The target is an archaeal endonuclease.

Target sequence: MAFFVYMLRCSDGSLYTGYTSDLRRRLEEHKNGRGSRYVRSRLPVYLVHVEGFTRRKDAMKREREIKKLSRKQKKRLAGS

Starting nanobody, numbered sequentially along the chain: EVQLAESGGGLVEPGGSLRLSCAASGRVSNIFLMGWGRQAPGKQRELVATIISEGRSSYVDSVKGRFTISRDNAKNTVYLQMNSLKPEDTAVYYCNAYLIRGRFDVGDSWGQGTQVTVSS

Computed backbone of the complex, before any changes:
């Protein structure tokens, strides 16, 4: 089973970071307004970055690392 | 879509080494993650190593330090260098790719597998 860390670009230009073991289902939840409160209030959102891991611990650690990055560093990960 | 072709499996003694290769073809520009899974007889398939295009890799604990995944982006090929092989590593090894199909659509593809047997 793979674990994913992903980034969404939100309607206000902000970047949201999350992790999941089911990337397709989690993206569907966000798209349909059933995701986090932060994302629900900033629709539409777009997938801009994904990383994959073999262990949940590694994905959770990476999520924490990305959340601590500066806005400039996050934009670099998002490929803009 | 994406087609995956594995090679490099075989019979090897405990402590030996093998190098697996997986060539991707088709819509390869949509791939964001490649990796290797394995399935031993009567067991569920488990993902053992992953690599992103920038080279960041991840491993399960049972292979960490013994297996190295690498990627040649020009050839859309990933490799799994397997060292210090143990009988417990005996399995069919499958190449795996994850791809973005749209802004909210993701999918995966698996190869047909290559047998690795570690036995004296």
């Amino acid at each position: 089973m793979a674990f994913f860390v992903y980034m969404l670009r939100c309607s206000d230009g902000s970047l949201y970071t999350g992790y999941t073991s089911d990337l397709r289902r989690r993206l569907e939840e966000h798209k349909n307004g059933r995701g986090s409160r932060y994302v629900r209030s900033r629709l539409p959102v777009y997938l801009v970055h994904v990383e994959g891991f073999t262990r949940r611990k590694d994905a959770m650690k990476r999520e924490r690392e990305i959340k601590k990055l500066s806005r400039k560093q996050k934009k670099r990960l998002a490929g803009s | 879509e994406v087609q995956l072709a594995e090679s490099g499996g075989g019979l090897v003694e405990p402590g030996g080494s093998l190098r697996l290769s997986c060539a991707a073809s088709g819509r390869v520009s949509n791939i964001f993650l490649m990796g290797w899974g394995r399935q031993a007889p009567g067991k569920q398939r488990e993902l053992v190593a992953t690599i992103i295009s920038e080279g960041r890799s991840s491993y399960v604990d049972s292979v960490k330090g013994r297996f190295t995944i690498s990627r040649d982006n020009a050839k859309n090929t990933v490799y799994l260098q397997m060292n210090s092989l143990k009988p417990e590593d005996t399995a069919v090894y499958y190449c795996n790719a994850y791809l973005i199909r749209g802004r909210f659509d993701v999918g995966d593809s698996w190869g047909q597998g290559t047998q690795v047997t570690v036995s004296s």

All structures and changes in binding described here come from prediction, not from experiment.

## Trial 1: Arg56

Q: Arg56, in the binder's CDR2 loop, forms a salt bridge with target Glu51 and rests against target Phe53, but lies near the like-charged target Arg62. What does p.Arg56Ile do?

A: The variant underperforms in silico, so the starting design remains the incumbent, the best so far. Ile56 finds no lasting contact. In this setting, the mutation seems to give up useful interactions without replacing them.

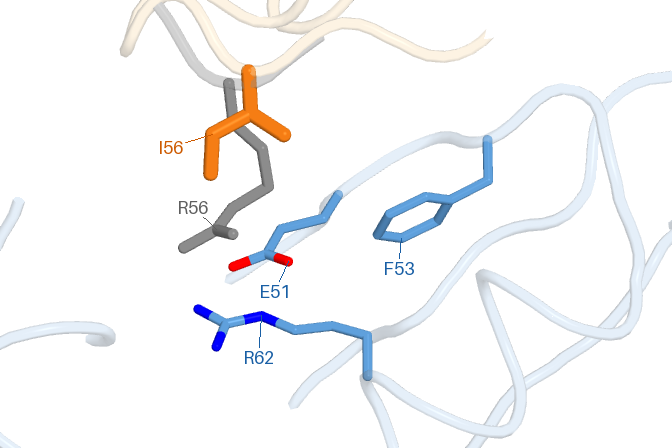
The p.Arg56Ile site with target Glu51, Phe53 and Arg62; close-ups show the old side chain in gray, the new one in orange and target residues in blue. Only one of the repeated predictions is pictured each time, with dashes for its possible hydrogen bonds; the text follows the consensus of the predictions, so the two can differ.

## Trial 2: Arg103

Q: In the binder's CDR3 loop, Arg103 lies against target Tyr46. How does p.Arg103Leu fare?

A: The predicted effect is negative, and the mutation is dropped. Leu103 still meets Tyr46, but binder Val106 loses its packing against target Arg24, which suggests a cost elsewhere in the loop.

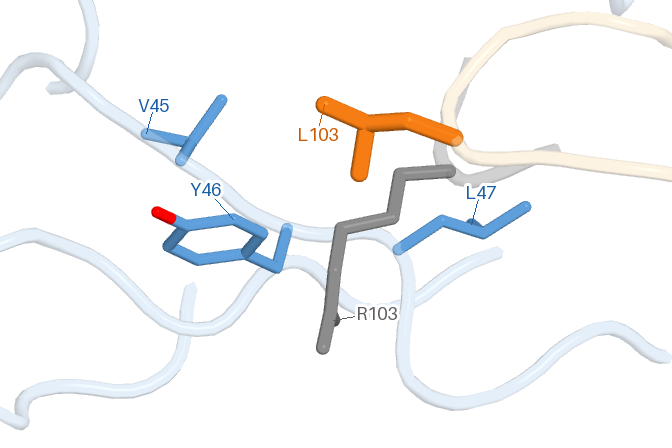
The p.Arg103Leu site with target Val45, Tyr46 and Leu47.

## Trial 3: Ser58

Q: Binder Ser58, in CDR2, touches target Phe53 and hydrogen-bonds to both the backbone and the side chain of target Thr54. What follows from p.Ser58Pro?

A: By the model, the variant is less likely to bind, and it is set aside. It cannot be placed on the target with confidence. Proline has no hydroxyl and constrains the backbone, either of which could disrupt the bonding to Thr54.

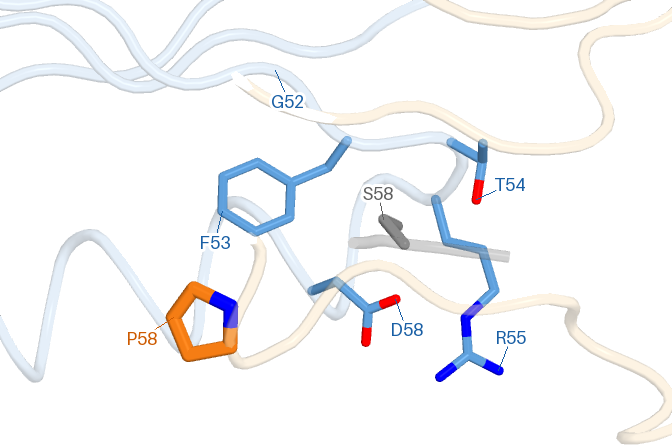
The p.Ser58Pro variant laid onto the incumbent's pose, near target Phe53, Thr54 and Asp58.

## Trial 4: Ile100, Arg103 and Phe104

Q: In the binder's CDR3, Ile100 touches target Leu47, Arg103 touches target Tyr46, and Phe104 sits against target Leu27, Lys31 and Val45. What happens with p.Ile100Phe/p.Arg103Pro/p.Phe104Leu?

A: This design outperforms the incumbent in silico and replaces it. The earlier contacts persist, while Phe100 adds target Val50, Pro103 forms a backbone-to-backbone hydrogen bond with target Leu47, and Leu104 adds target Tyr46 and Leu47. Proline may hold the loop in a shape that fits this largely hydrophobic patch, although no single mutation can be credited.

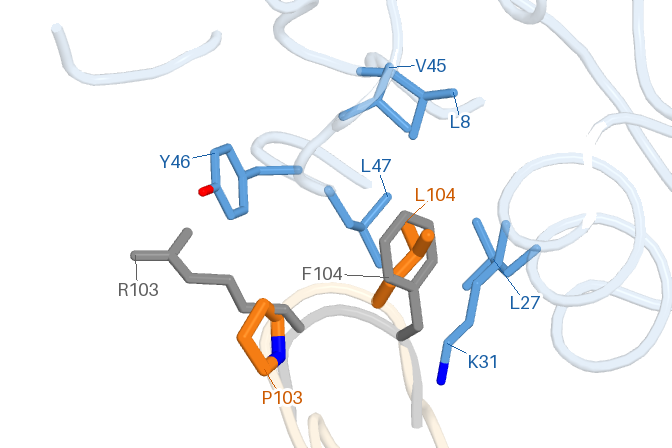
The p.Arg103Pro/p.Phe104Leu sites with target Leu27, Lys31, Val45, Tyr46 and Leu47.

## Trial 5: Leu104

Q: Binder Leu104 now contacts target Leu27, Lys31, Val45, Tyr46 and Leu47. What is the effect of p.Leu104Ile?

A: Predicted binding is about the same, and leucine stays. Ile104 keeps Leu27, Lys31 and Val45 but not Tyr46 or Leu47, and binder Val106 loses a backbone hydrogen bond to target Arg24. A similarly sized hydrophobic group apparently serves about as well.

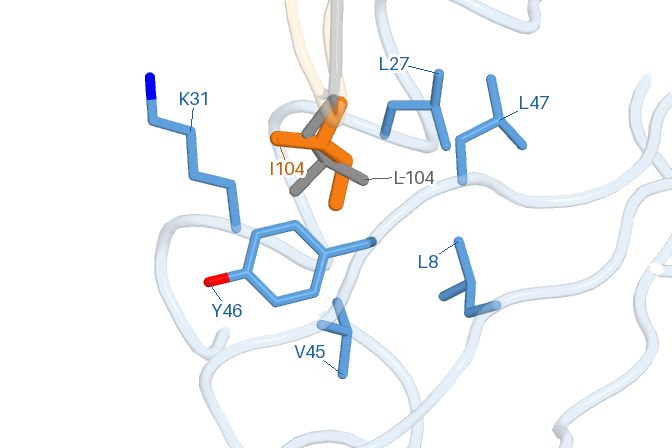
The p.Leu104Ile site with target Leu27, Lys31, Val45, Tyr46 and Leu47.

## Trial 6: Phe100

Q: Binder Phe100 lies across target Leu47 and Val50. How does the design respond to p.Phe100Gly?

A: It is expected to be a much weaker binder and is discarded. No reliable pose emerges. Glycine probably leaves the hydrophobic surface uncovered, and may also loosen CDR3.

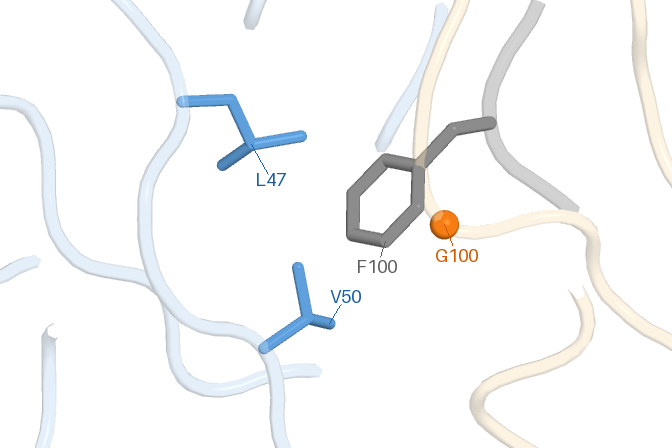
The p.Phe100Gly variant laid onto the incumbent's pose, with target Leu47 and Val50.

## Trial 7: Leu33, Tyr98 and Leu104

Q: Binder Leu33, in CDR1, touches target Phe4 and Gly52. In CDR3, Tyr98 touches target Ala2 and Phe4, and Leu104 occupies the patch around target Val45. What comes of p.Leu33Trp/p.Tyr98Lys/p.Leu104Ile?

A: The predicted effect is strongly negative, and the incumbent stands. Trp33 keeps the same partners, Lys98 retains only Phe4, Ile104 again loses target Tyr46 and Leu47, and binder Phe100 leaves target Val50. Since p.Leu104Ile alone is about neutral, suspicion falls on tryptophan's bulk or on lysine's charge beside a nonpolar surface.

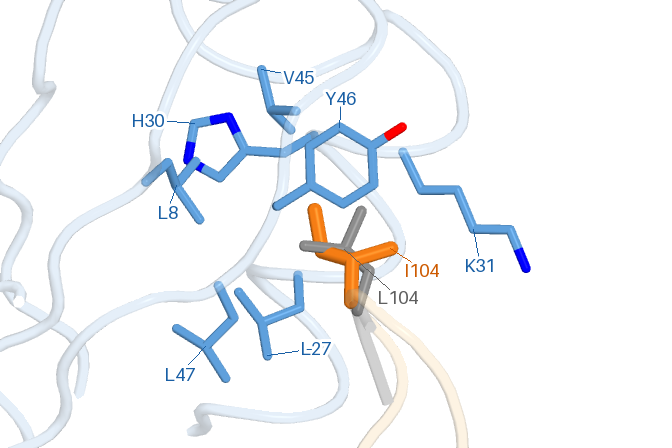
The p.Leu104Ile site in this combination, with target Leu27, Lys31, Val45, Tyr46 and Leu47.

## Trial 8: Asp105

Q: Binder Asp105, in CDR3, forms a salt bridge with target Arg24 in the starting design but only grazes it in the incumbent. What does p.Asp105Leu do?

A: The model makes this variant far less likely to bind and gives it no trustworthy placement, so aspartate stays. So faint a contact does not explain so large an effect. Attraction to Arg24 may matter more than one structure shows, or aspartate may support the loop's shape.

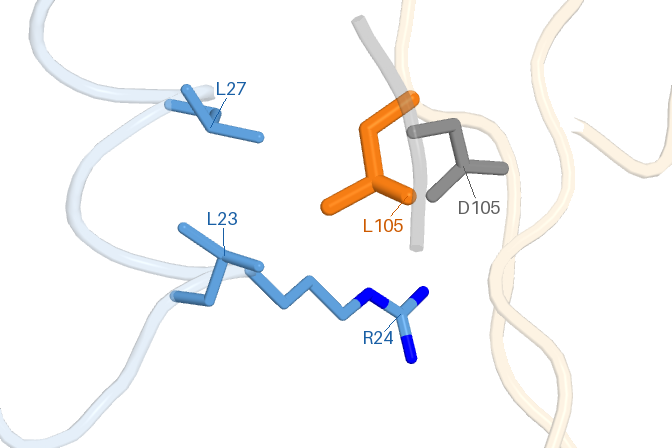
The p.Asp105Leu site with target Leu23, Arg24 and Leu27.

## Trial 9: Leu33

Q: Binder Leu33 rests on target Phe4 and Gly52. How does p.Leu33Thr compare?

A: It is expected to be a stronger binder and becomes the incumbent. Thr33 gives up Phe4 but stays against Gly52 and hydrogen-bonds to its backbone. Elsewhere, binder Arg56 gains packing with target Phe53 and Arg62, and binder Ser58 bonds to target Asp58. Glycine leaves its backbone accessible, which plausibly suits a short side chain bearing a hydroxyl.

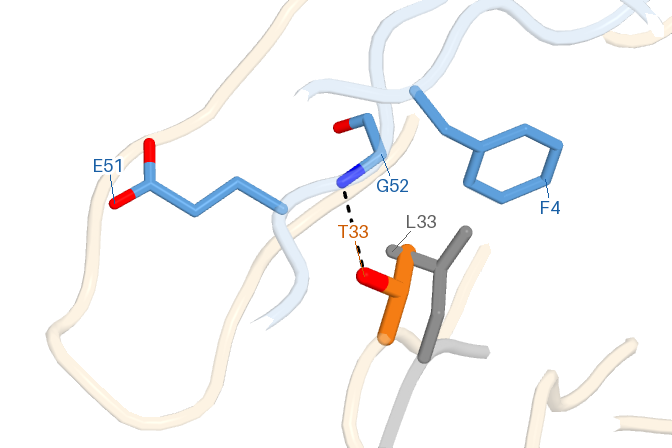
The p.Leu33Thr site with target Phe4, Glu51 and Gly52.

## Trial 10: Arg56

Q: Binder Arg56 pairs with target Glu51 and now presses against target Phe53 and the positively charged target Arg62. What does p.Arg56Ile do in this incumbent?

A: The predicted effect is positive, and the mutation is carried forward. Ile56 packs against Arg62 without repelling it. That relief may outweigh the lost salt bridge, a new like-charge approach of binder Glu54 to target Glu51, and lost packing between binder Val106 and target Arg24. In trial 1 the same isoleucine finds no stable partner, so its value appears to depend on the surrounding design.

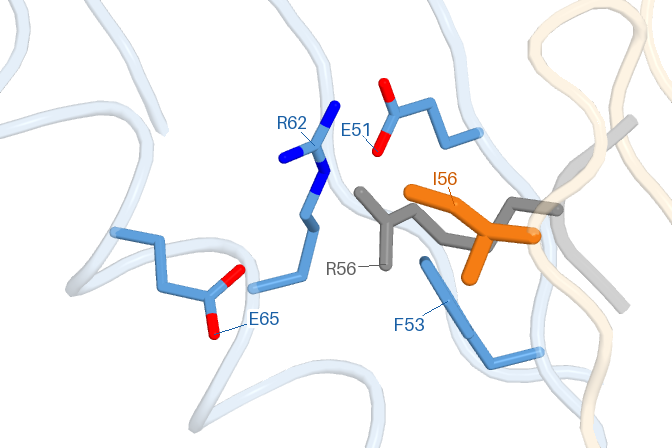
The p.Arg56Ile site with target Glu51, Phe53, Arg62 and Glu65.

## Trial 11: Glu54

Q: Binder Glu54, in CDR2, sits near another negative charge, target Glu51. What results from p.Glu54Gly?

A: The variant roughly ties in silico, so glutamate is retained. Gly54 makes no persistent contact. Perhaps the repulsion is mild, or its removal is offset by a more flexible loop.

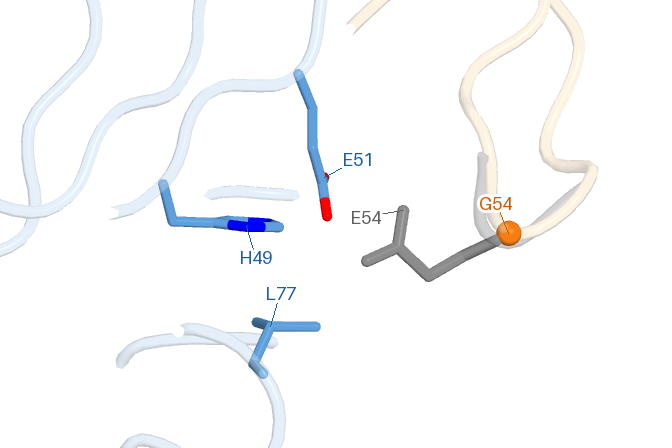
The p.Glu54Gly site with target His49, Glu51 and Leu77.

## Trial 12: Thr33

Q: Binder Thr33 fits against target Gly52 and hydrogen-bonds to its backbone. What is predicted for p.Thr33Ser?

A: It underperforms by a wide margin in silico and is not kept. Ser33 only brushes Gly52, binder Ile56 leaves target Arg62, and binder Tyr59 loses its backbone hydrogen bond to target Arg55. Threonine's methyl group probably supplies packing and orients the hydroxyl, so a hydroxyl alone seems insufficient.

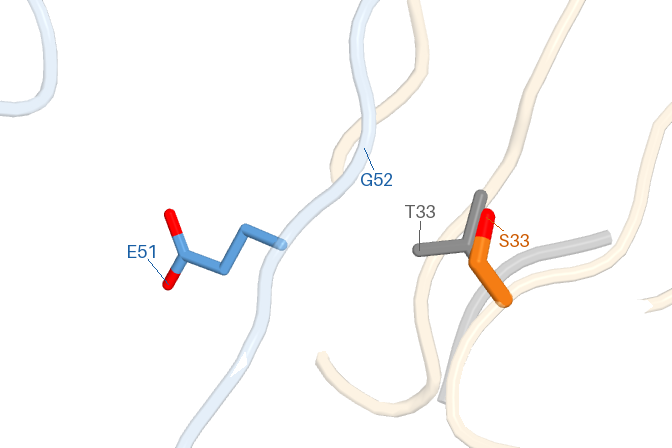
The p.Thr33Ser site with target Glu51 and Gly52.

## Trial 13: Phe32, Tyr59 and Phe100

Q: Binder Phe32 (CDR1) touches target Phe4 and Val50, Tyr59 (CDR2) bonds through its backbone to target Thr54 and Arg55, and Phe100 (CDR3) covers target Leu47 and Val50. How does p.Phe32Ile/p.Tyr59Arg/p.Phe100Ser fare?

A: A much weaker binder is expected, and the incumbent holds. Ile32 trades Phe4 for target His49, Arg59 keeps only the Thr54 bond, and Ser100 has no stable partner. Binder Thr50 and Ser58 also lose packing with target Thr54, as does binder Tyr98 with target Ala2. Losing the Phe100 ring is a plausible contributor, given trial 6, but the effects cannot be separated.

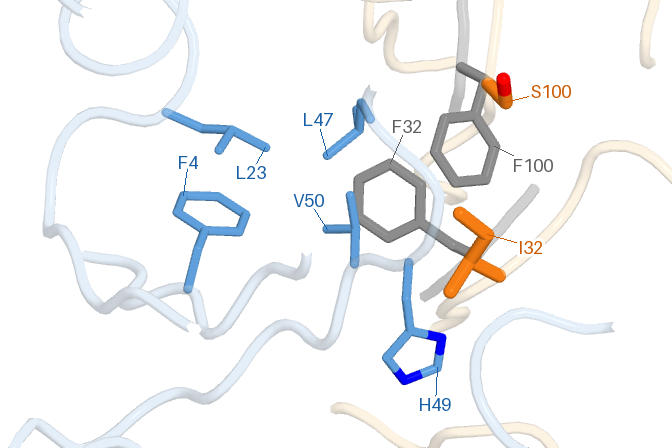
The p.Phe32Ile/p.Phe100Ser sites with target Phe4, Leu47, His49 and Val50.

## Trial 14: Phe32

Q: Binder Phe32 sits against target Phe4 and Val50. What difference does p.Phe32Tyr make?

A: The variant is less likely to bind, by the model, so phenylalanine stays. Tyr32 touches the same residues, leaving the result unexplained by contacts. One possibility is that its hydroxyl is poorly accommodated in these nonpolar surroundings.

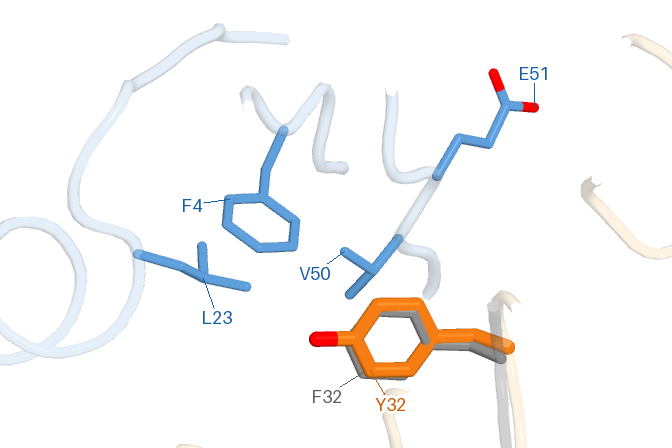
The p.Phe32Tyr site with target Phe4, Leu23, Val50 and Glu51.

## Trial 15: Ile52, Glu54 and Ile56

Q: In the binder's CDR2, Ile52 touches target Glu51, Glu54 lies near that same acid, and Ile56 rests on target Arg62. What happens with p.Ile52Tyr/p.Glu54Arg/p.Ile56Lys?

A: The predicted effect is negative, and none of the mutations is adopted. Tyr52 contacts and hydrogen-bonds to Glu51, while Arg54 engages nothing consistently. Lys56 forms a salt bridge with target Glu65 but returns a positive charge to the vicinity of Arg62. That repulsion, or tyrosine's bulk, may outweigh the new polar bonds.

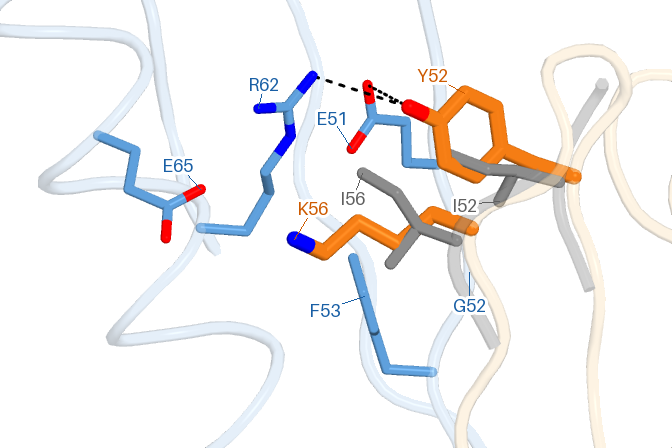
The p.Ile52Tyr/p.Ile56Lys sites with target Glu51, Phe53, Arg62 and Glu65.

## Trial 16: Ile52

Q: Binder Ile52 leans on target Glu51. What is the effect of p.Ile52Thr?

A: By the model, this design is more likely to bind, and it takes over as incumbent. Thr52 touches both target Glu51 and Phe53, binder Ile56 also reaches Phe53, and binder Glu54 is no longer close to Glu51. A smaller, more polar residue may let CDR2 settle better beside the acidic side chain.

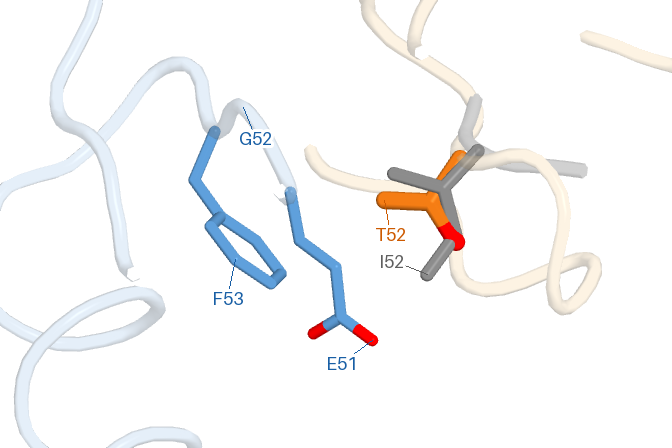
The p.Ile52Thr site with target Glu51, Gly52 and Phe53.

## Trial 17: Phe32, Ser58 and Phe100

Q: Binder Phe32 touches target Phe4 and Val50. Binder Ser58 lies against target Phe53 and Thr54 and hydrogen-bonds to target Thr54 and Asp58, while binder Phe100 covers target Leu47, His49 and Val50. What follows from p.Phe32Glu/p.Ser58Arg/p.Phe100Leu?

A: The variant greatly underperforms in silico and is rejected. Its position on the target is too uncertain to assign contacts. A charge on a hydrophobic patch, a long side chain in serine's close-fitting site and a lost aromatic ring could each contribute.

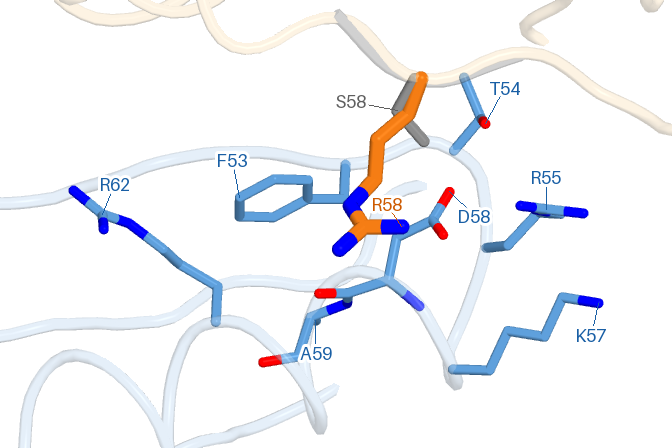
The p.Ser58Arg site, with the variant laid onto the incumbent's pose, near target Phe53, Thr54, Arg55 and Asp58.

## The resulting design

The best design overall comes from trial 16. It carries p.Leu33Thr/p.Ile52Thr/p.Arg56Ile/p.Ile100Phe/p.Arg103Pro/p.Phe104Leu, far outperforms the starting nanobody in silico, and has a confidently predicted interface.

Final sequence: EVQLAESGGGLVEPGGSLRLSCAASGRVSNIFTMGWGRQAPGKQRELVATITSEGISSYVDSVKGRFTISRDNAKNTVYLQMNSLKPEDTAVYYCNAYLFRGPLDVGDSWGQGTQVTVSS

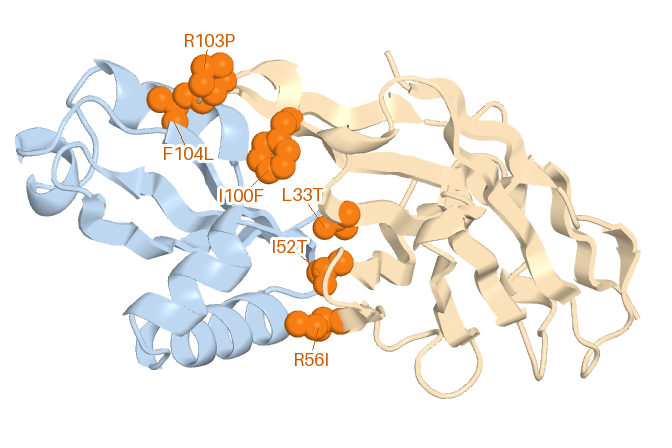
The whole final complex, with the target in pale blue, the binder in pale orange and side chains that differ from the start as orange spheres.

On the target's nonpolar surfaces, the predictions favor hydrophobic side chains: binder Phe32 against target Phe4 and Val50, binder Tyr98 against target Ala2 and Phe4, and binder Phe100 over target Leu47, His49 and Val50. Binder Pro103, tested only in combination, accompanies a backbone bond to target Leu47, and either leucine or isoleucine suits binder position 104. Aspartate is favored at binder position 105, where it ends up in a salt bridge with target Arg24.

Along target Glu51 to Thr54, the predictions favor small hydroxyl-bearing residues. Binder Thr33 and the unvaried framework Thr50 bond to the backbone of target Gly52, binder Thr52 fits against target Glu51 and Phe53, and binder Ser58 bonds to target Thr54 and Asp58. With the CDR3 mutations and Thr33 in place, isoleucine is preferred to arginine at binder position 56, beside target Arg62. Salt bridges also join binder Glu54 to target Arg76 and binder Asp61 to target Arg55, though no trial establishes their worth.

The predictions argue against stripping the ring from binder position 100, adding a hydroxyl at 32, trimming 33 to serine, placing proline at 58 or exchanging the acid at 105 for leucine.